# Side-chain swaps in a nanobody against a Roseicella DUF2218 protein

The target is a DUF2218 domain-containing protein from Roseicella. Its modelled binding site spans several β-strands and the neighbouring loops.

Target sequence: MPAPQSQGAQDQGAPNQEASAEARVPTAMAGRYLTQLCKHFGHRVPTGIEDGRGWIAFQGGGCTLETDGDSLVMRIAAEDAASLARLEEVAASHLQRFAFRETLQIAWQPVG

Starting nanobody: QVQLVESGGGSVQAGGSLRLSCAASGSTSSIYSMAWFRQAPGKGREGVAVISNGKTYADAVKGRFTISQDNAKNTLYLQMNSLKPEDTAMYYCAAPHFYLGYVLLRNPSFTQYWGQGTQVTVSS

This is the structural model for those sequences.
Amino acid sequence: MPAPQSQGAQDQGAPNQEASAEARVPTAMAGRYLTQLCKHFGHRVPTGIEDGRGWIAFQGGGCTLETDGDSLVMRIAAEDAASLARLEEVAASHLQRFAFRETLQIAWQPVG
Amino acid sequence: QVQLVESGGGSVQAGGSLRLSCAASGSTSSIYSMAWFRQAPGKGREGVAVISNGKTYADAVKGRFTISQDNAKNTLYLQMNSLKPEDTAMYYCAAPHFYLGYVLLRNPSFTQYWGQGTQVTVSS
Repeated sequence: MPAPQSQGAQDQGAPNQEASAEARVPTAMAGRYLTQLCKHFGHRVPTGIEDGRGWIAFQGGGCTLETDGDSLVMRIAAEDAASLARLEEVAASHLQRFAFRETLQIAWQPVG
Repeated sequence: QVQLVESGGGSVQAGGSLRLSCAASGSTSSIYSMAWFRQAPGKGREGVAVISNGKTYADAVKGRFTISQDNAKNTLYLQMNSLKPEDTAMYYCAAPHFYLGYVLLRNPSFTQYWGQGTQVTVSS
């Protein structure tokens, strides 16, 4: 069973500090950027693209990527709000670098 | 690269119990969380329980359902006690590619691998 490798937390009411957010980024290059992000981060952390959907397993959280028409949809989940903010900035800054020929509007909306 | 196969569904009367199993195979070493979701007709998939560092449950099932795993057999379980008609649904085993707890229950979009589902029907 793929299960946590660390000492497991008890089945108790530990504080639920996890947070998540989504950015829907309009761009005709969504598929290209999805691939570039996964390839770039794959040098340092586990990543992959399966069935047209990308994922990046950051420390402290992770990001999923998919295309929806002419948009790149990035969703980040993280262990707490500080980690979420950090991962949002990491993802957004790298996407902006890859999009050197256009100015992208990247806005994160908290989800659930 | 990961296959998930559920079993153990069936029909029971309200108040009864069922135990669901999910066998995981393939490249499972990169999976750090596993979860059960369910989907009733006409509704979206909703999280039921997730196991990661600890165990987290949807409010509707707390005290009645227990998630567990057997790493030696690559198997995830859901023990469902005190079943109610509103528990009727297709139950899915799920796994993301990265560590998630409560957020996974609220957000099925983070799931990469789904099983085919096993039907649970609870009658009055």

Residues are numbered sequentially along each chain, without an antibody numbering scheme. None of these nanobodies has been made or assayed, and all structures and outcomes are computed.

The starting interface is formed by the binder's CDR3. Its F98 lies against target A57 and G62 to T64, and its F110 against target S20 and R75 to A77, while the backbone of binder G101, Y102 and V103 hydrogen-bonds to target E18. Each candidate is built on, and compared with, the best design so far, called the working design.

## N53Y+H97W

Binder N53, in CDR2, has no stable contact, while H97, in CDR3, rests against target W55 and hydrogen-bonds to it. Replacing them with tyrosine and tryptophan gives a large predicted loss, and the starting design stays.

Y53 grazes target P4, and W97 spreads over target W55, I56, A57 and T64 without the hydrogen bond. The binder shifts, and its F98 loses target A57, C63 and T64 while gaining G61. The bulky indole may displace its neighbour, although the two swaps cannot be judged separately.

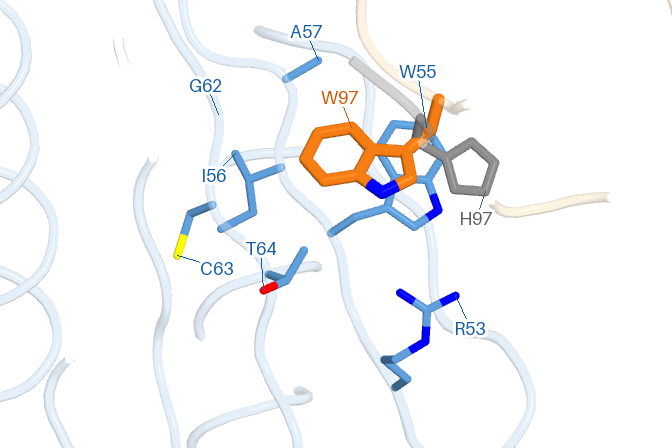
H97W near target W55, I56, A57 and T64, with the old side chain gray, the new one orange and target residues blue. Throughout, dashed lines are the polar contacts of just the one model drawn; the text counts only contacts that most of the models share.

## Y32Q

This candidate places glutamine at binder Y32, a CDR1 residue with no lasting contact. The swap is computed to be neutral and is not kept. Q32 only brushes target P2, probably too lightly to matter.

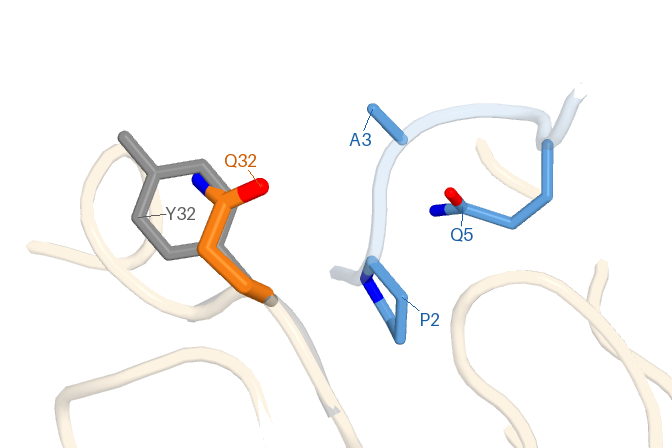
Y32Q beside target P2, A3 and Q5.

## H97F

Phenylalanine replaces binder H97, the hydrogen-bonding partner of target W55. The swap is expected to hurt and is dropped.

F97 touches target W55, I56, A57, G62 and T64, but the binder moves and its F98 loses target A57. As with tryptophan, broader contact seems not to compensate for a lost hydrogen bond and a disturbed neighbour.

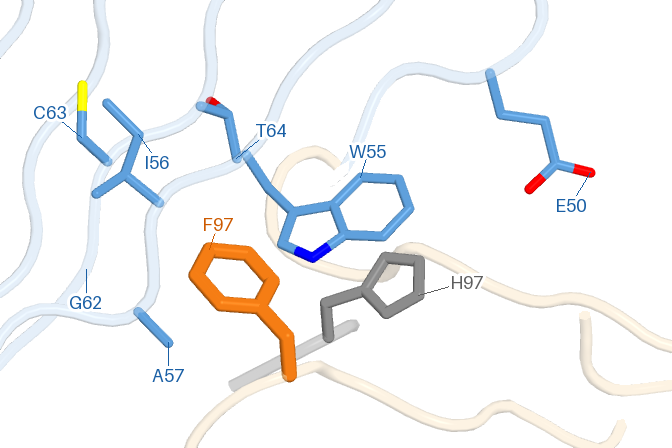
H97F with target W55, I56, A57, G62 and T64.

## S52T

Binder S52, in CDR2, has no regular partner on the target, and threonine adds a methyl group to it. The result is a predicted loss, so serine remains.

T52 scarcely reaches target A3. In the shifted complex, binder V103 loses its packing against target E18 and A19, while binder L100 gains target E18, A78 and E79. The branched side chain may act indirectly, by repositioning CDR3.

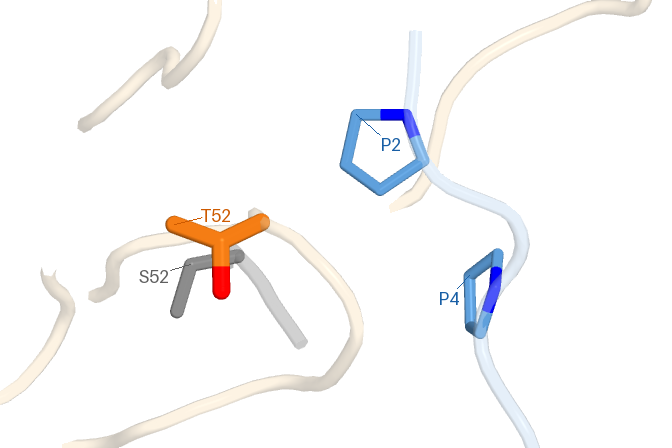
S52T near target P2 and P4.

## S52E+V103Y

Here binder S52 becomes glutamate and V103 becomes tyrosine. The valine, in CDR3, nestles among target E18, A19, S20 and A77. The pair is computed to be strongly unfavorable and is discarded.

No reliable bound arrangement emerges, so new contacts cannot be assigned. Tyrosine may be too large for the valine's place, but the new charge at binder position 52 could also be responsible.

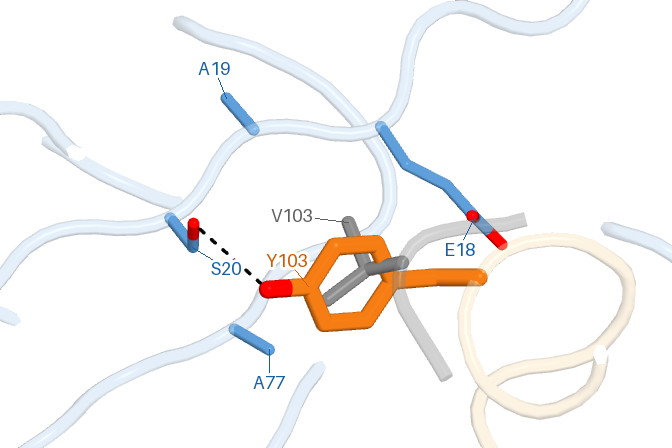
V103Y with target E18, A19, S20 and A77.

## Y32K+T111V

Lysine replaces binder Y32, which lacks a steady contact, and valine replaces CDR3 residue T111, whose backbone hydrogen-bonds to target R53. Together they are expected to help, and this candidate becomes the working design.

K32 lightly touches target P2 and A3. Binder V111 keeps the backbone bond, which needs no side-chain hydroxyl. These small changes do not explain the gain, and neither swap can be credited alone.

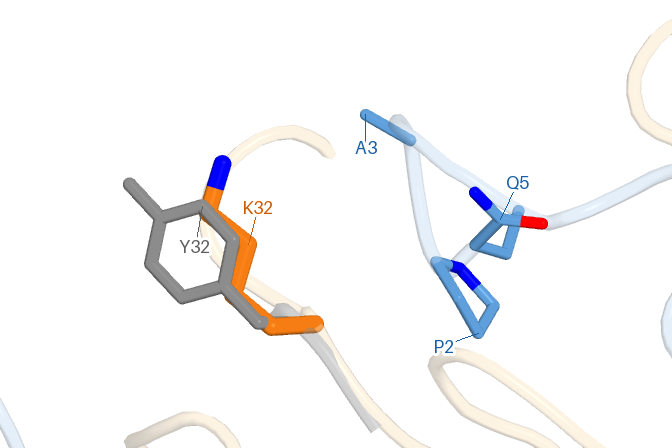
Y32K beside target P2, A3 and Q5.

## I31M

Binder I31, in CDR1, skims target M1, P2 and A3. Swapping it for methionine leaves predicted binding about level, and isoleucine stays. M31 holds no stable contact, which suggests that these glancing touches on the target's N-terminus contribute little.

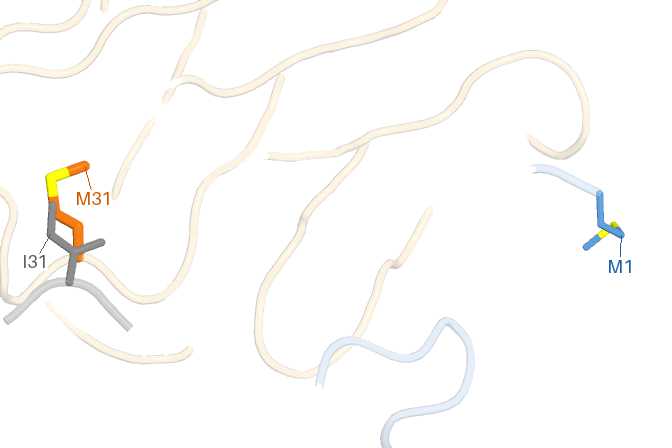
I31M near target M1.

## Y99R

Arginine takes the place of binder Y99, which lies in CDR3 but does not consistently meet the target. The swap brings a predicted gain and is carried forward.

R99 has no steady partner either. Elsewhere, binder H97 gains a hydrogen bond to target E50, and binder N74 leaves target M1. The positive charge may complement acidic target residues such as E18 from a distance, though no direct contact establishes this.

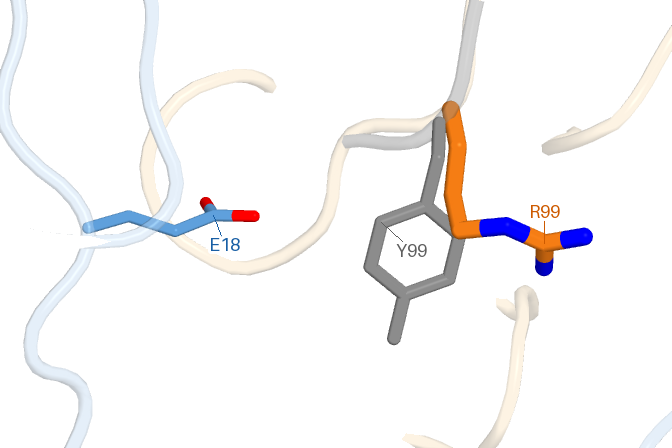
Y99R with target E18.

## F98P

This candidate puts proline at binder F98, whose ring covers target A57, G62, C63 and T64. It is expected to hurt greatly and is rejected.

The complex can no longer be modelled with confidence. Small target residues such as glycine and alanine leave a surface that suits a flat aromatic ring. Proline removes that ring and also constrains the backbone, and either effect could account for the loss.

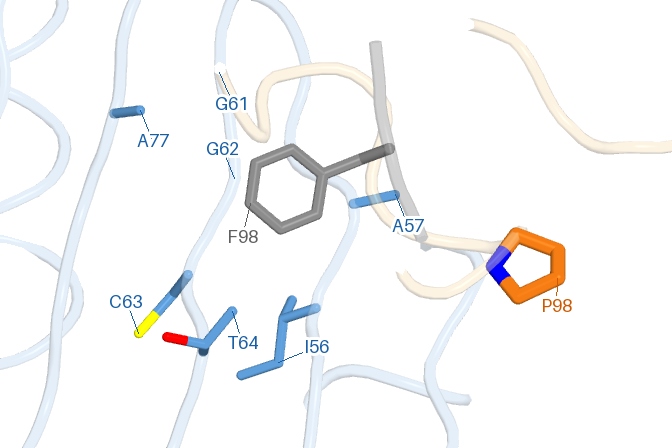
F98P laid onto the earlier design's pose, near target A57, G62, C63 and T64.

## P96A

Binder P96, near the start of CDR3, has no persistent target contact. Alanine here is computed to be favorable and joins the working design.

A96 also stays clear of the target, but the binder resettles: its F98 gains target W55 and its L100 gains target E18 and A77. Binder H97 gives up its hydrogen bonds to target E50 and W55, so those bonds appear dispensable in this arrangement. Releasing proline's backbone constraint plausibly lets the loop's hydrophobic side chains fit more closely.

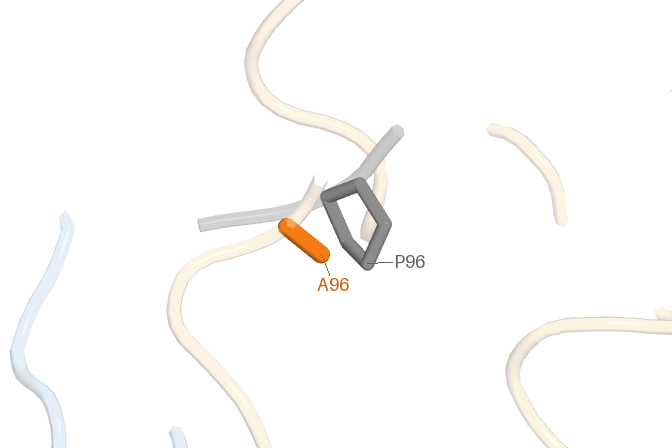
P96A, with no target residue close enough to be drawn.

## V111M

In the working design, binder V111 now has no stable contact. Methionine at this position makes no appreciable predicted difference and is not adopted.

M111 just reaches target R53. As the complex adjusts, binder L100 gains target E79 and binder V103 loses target A19, changes that may offset each other.

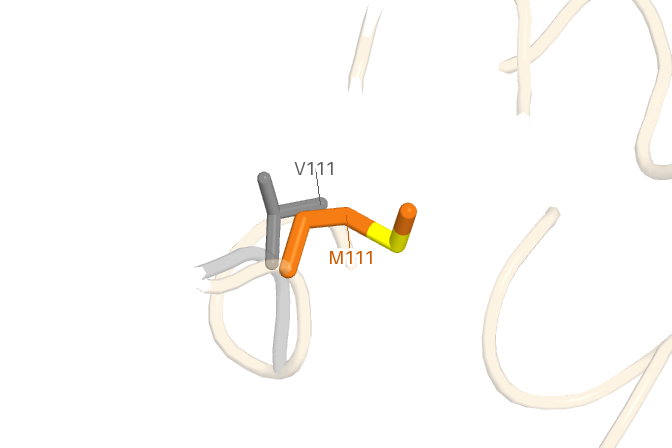
V111M, with no target residue near enough to appear.

## Y102I

Isoleucine replaces binder Y102, which leans on target N16 and bonds through its backbone to target E18. The computed effect is neutral, so tyrosine is retained.

I102 preserves the bond and packs against target E18 instead, while a shift takes binder V103 off target A77. The backbone interaction may matter more here than the aromatic ring.

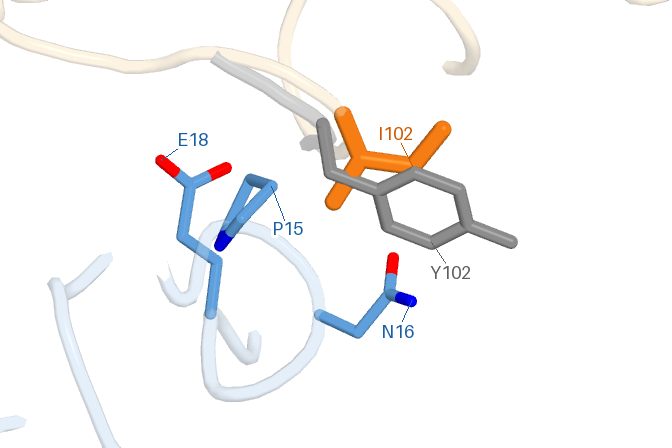
Y102I with target P15, N16 and E18.

## Q112Y+Y113H

At the end of CDR3, binder Q112 rests on target W55, and binder Y113 both touches and hydrogen-bonds to target E50. Changing them to tyrosine and histidine produces a predicted loss, and neither is kept.

Y112 contacts target E50, R53, G54 and W55 and hydrogen-bonds to R53, whereas H113 hardly meets target E50. Binder S30, H97 and F98 gain interactions around target W55 and I56, but binder L100 loses target E18 and binder V103 loses target A77. Contact on one side of the site may come at the expense of the other, with each swap's share unresolved.

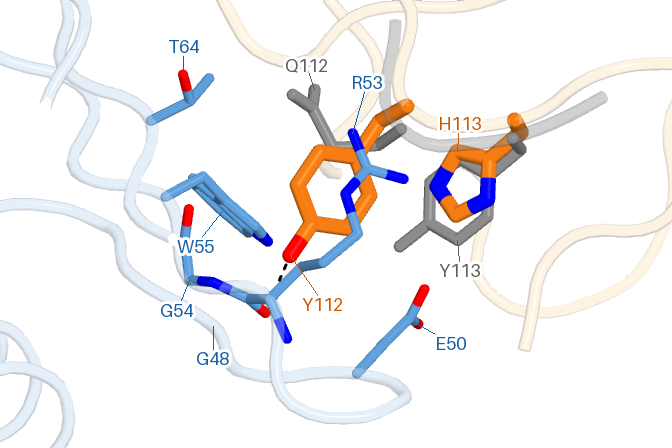
Q112Y+Y113H among target E50, R53, G54 and W55.

## S109N

Binder S109, in CDR3, sits against target R75. Asparagine is expected neither to help nor to hurt, and the working design stands. N109 keeps the same contact despite a shift of the binder, so either small polar side chain seems adequate beside this arginine.

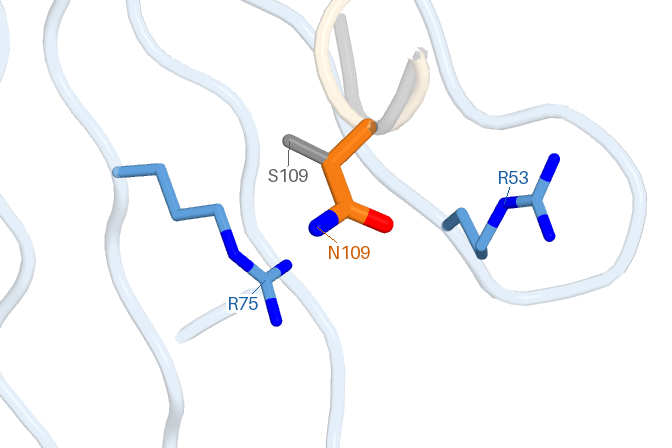
S109N with target R53 and R75.

## G54T+R106S

Threonine replaces binder G54, a CDR2 residue that grazes target Q10. Serine replaces CDR3 residue R106, which hydrogen-bonds to the backbone of target G112. Predicted binding is essentially unchanged, and the pair is set aside.

T54 still grazes target Q10, S106 loses the bond, and binder V103 slips off target A77 as the complex shifts. A bond to the target's presumably mobile C-terminus may be worth little, although the swaps could mask each other.

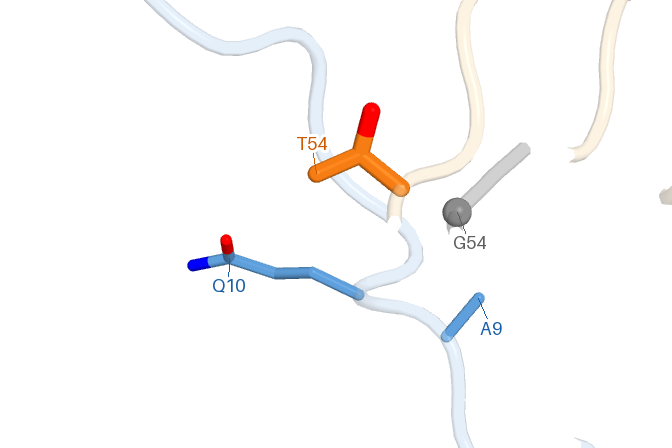
G54T beside target A9 and Q10.

## N53L

Binder N53, which now brushes target A9, becomes the similarly sized but nonpolar leucine. The swap is computed to be neutral and is left out. The binder moves and L53 only skims target Q5, apparently finding little surface to bury.

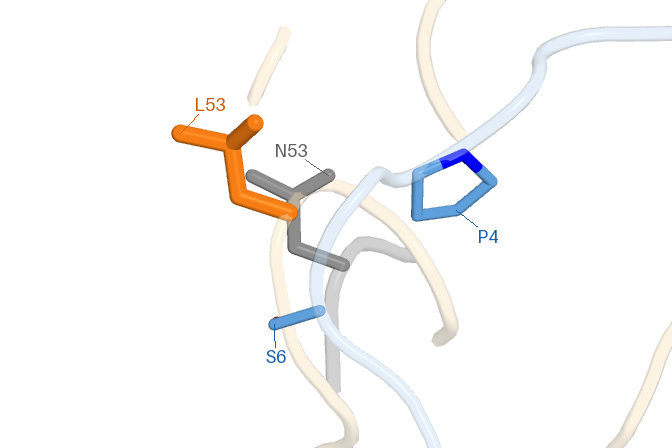
N53L near target P4 and S6.

## Y113R

Arginine replaces binder Y113, which lies against target E50 and hydrogen-bonds to it. There is no clear predicted gain or loss, so tyrosine stays.

In the shifted complex, R113 makes only faint contact with target E50 and D51. Attraction to these acidic residues may make up for the lost packing and hydrogen bond.

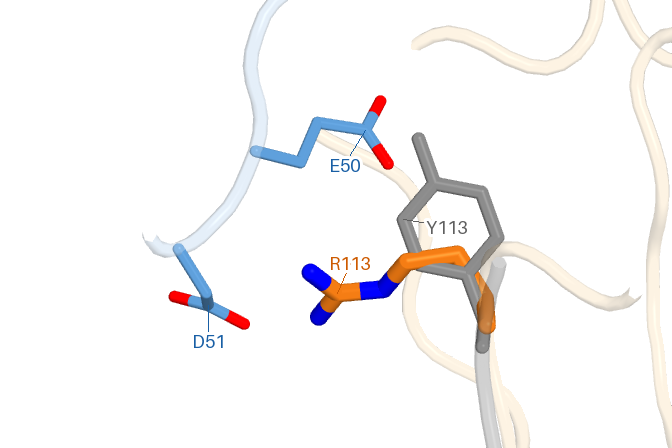
Y113R with target E50 and D51.

## Y32K+P96A+Y99R+T111V

The best design overall carries these four swaps. It shows a large predicted gain over the start, and its interface is modelled with confidence.

Final nanobody: QVQLVESGGGSVQAGGSLRLSCAASGSTSSIKSMAWFRQAPGKGREGVAVISNGKTYADAVKGRFTISQDNAKNTLYLQMNSLKPEDTAMYYCAAAHFRLGYVLLRNPSFVQYWGQGTQVTVSS

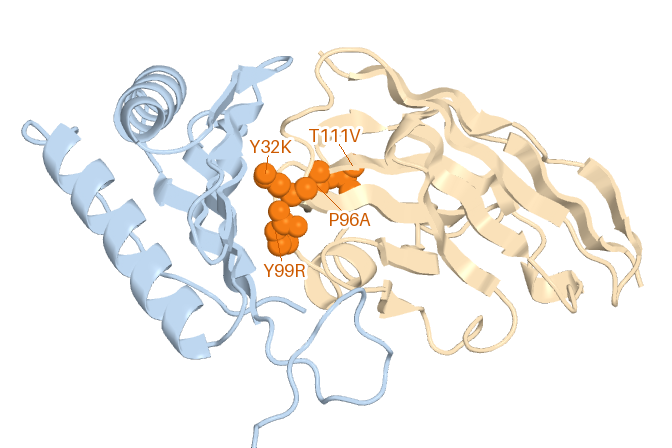
The final complex, with the target pale blue, the binder pale orange and side chains that differ from the start as orange spheres.

The predictions favor a binder whose CDR3 lays hydrophobic side chains across the target's strands. Aromatic F98 covers target W55, A57 and G62 to T64, and aromatic F110 covers target S20 and R75 to A77. Aliphatic L100 and V103 pack around target E18 and A77, while the backbone of binder residues 101 to 103 bonds to E18. Binder L100 and F110 are never varied, so their importance is inferred from contacts alone.

Around this core, the models prefer histidine to a larger ring at binder position 97, beside target W55. They accept tyrosine or isoleucine at binder position 102, serine or asparagine at 109, and tyrosine or arginine at 113, facing target E50. The predicted gains arise where binder side chains make little direct contact: alanine at 96, arginine at 99, and lysine at 32 together with valine at 111.

The predictions argue against proline at binder position 98, threonine at 52, and the pairs N53Y+H97W, S52E+V103Y and Q112Y+Y113H. They favor preserving the central CDR3 packing and adjusting the residues around it over adding bulk simply to touch more of the target.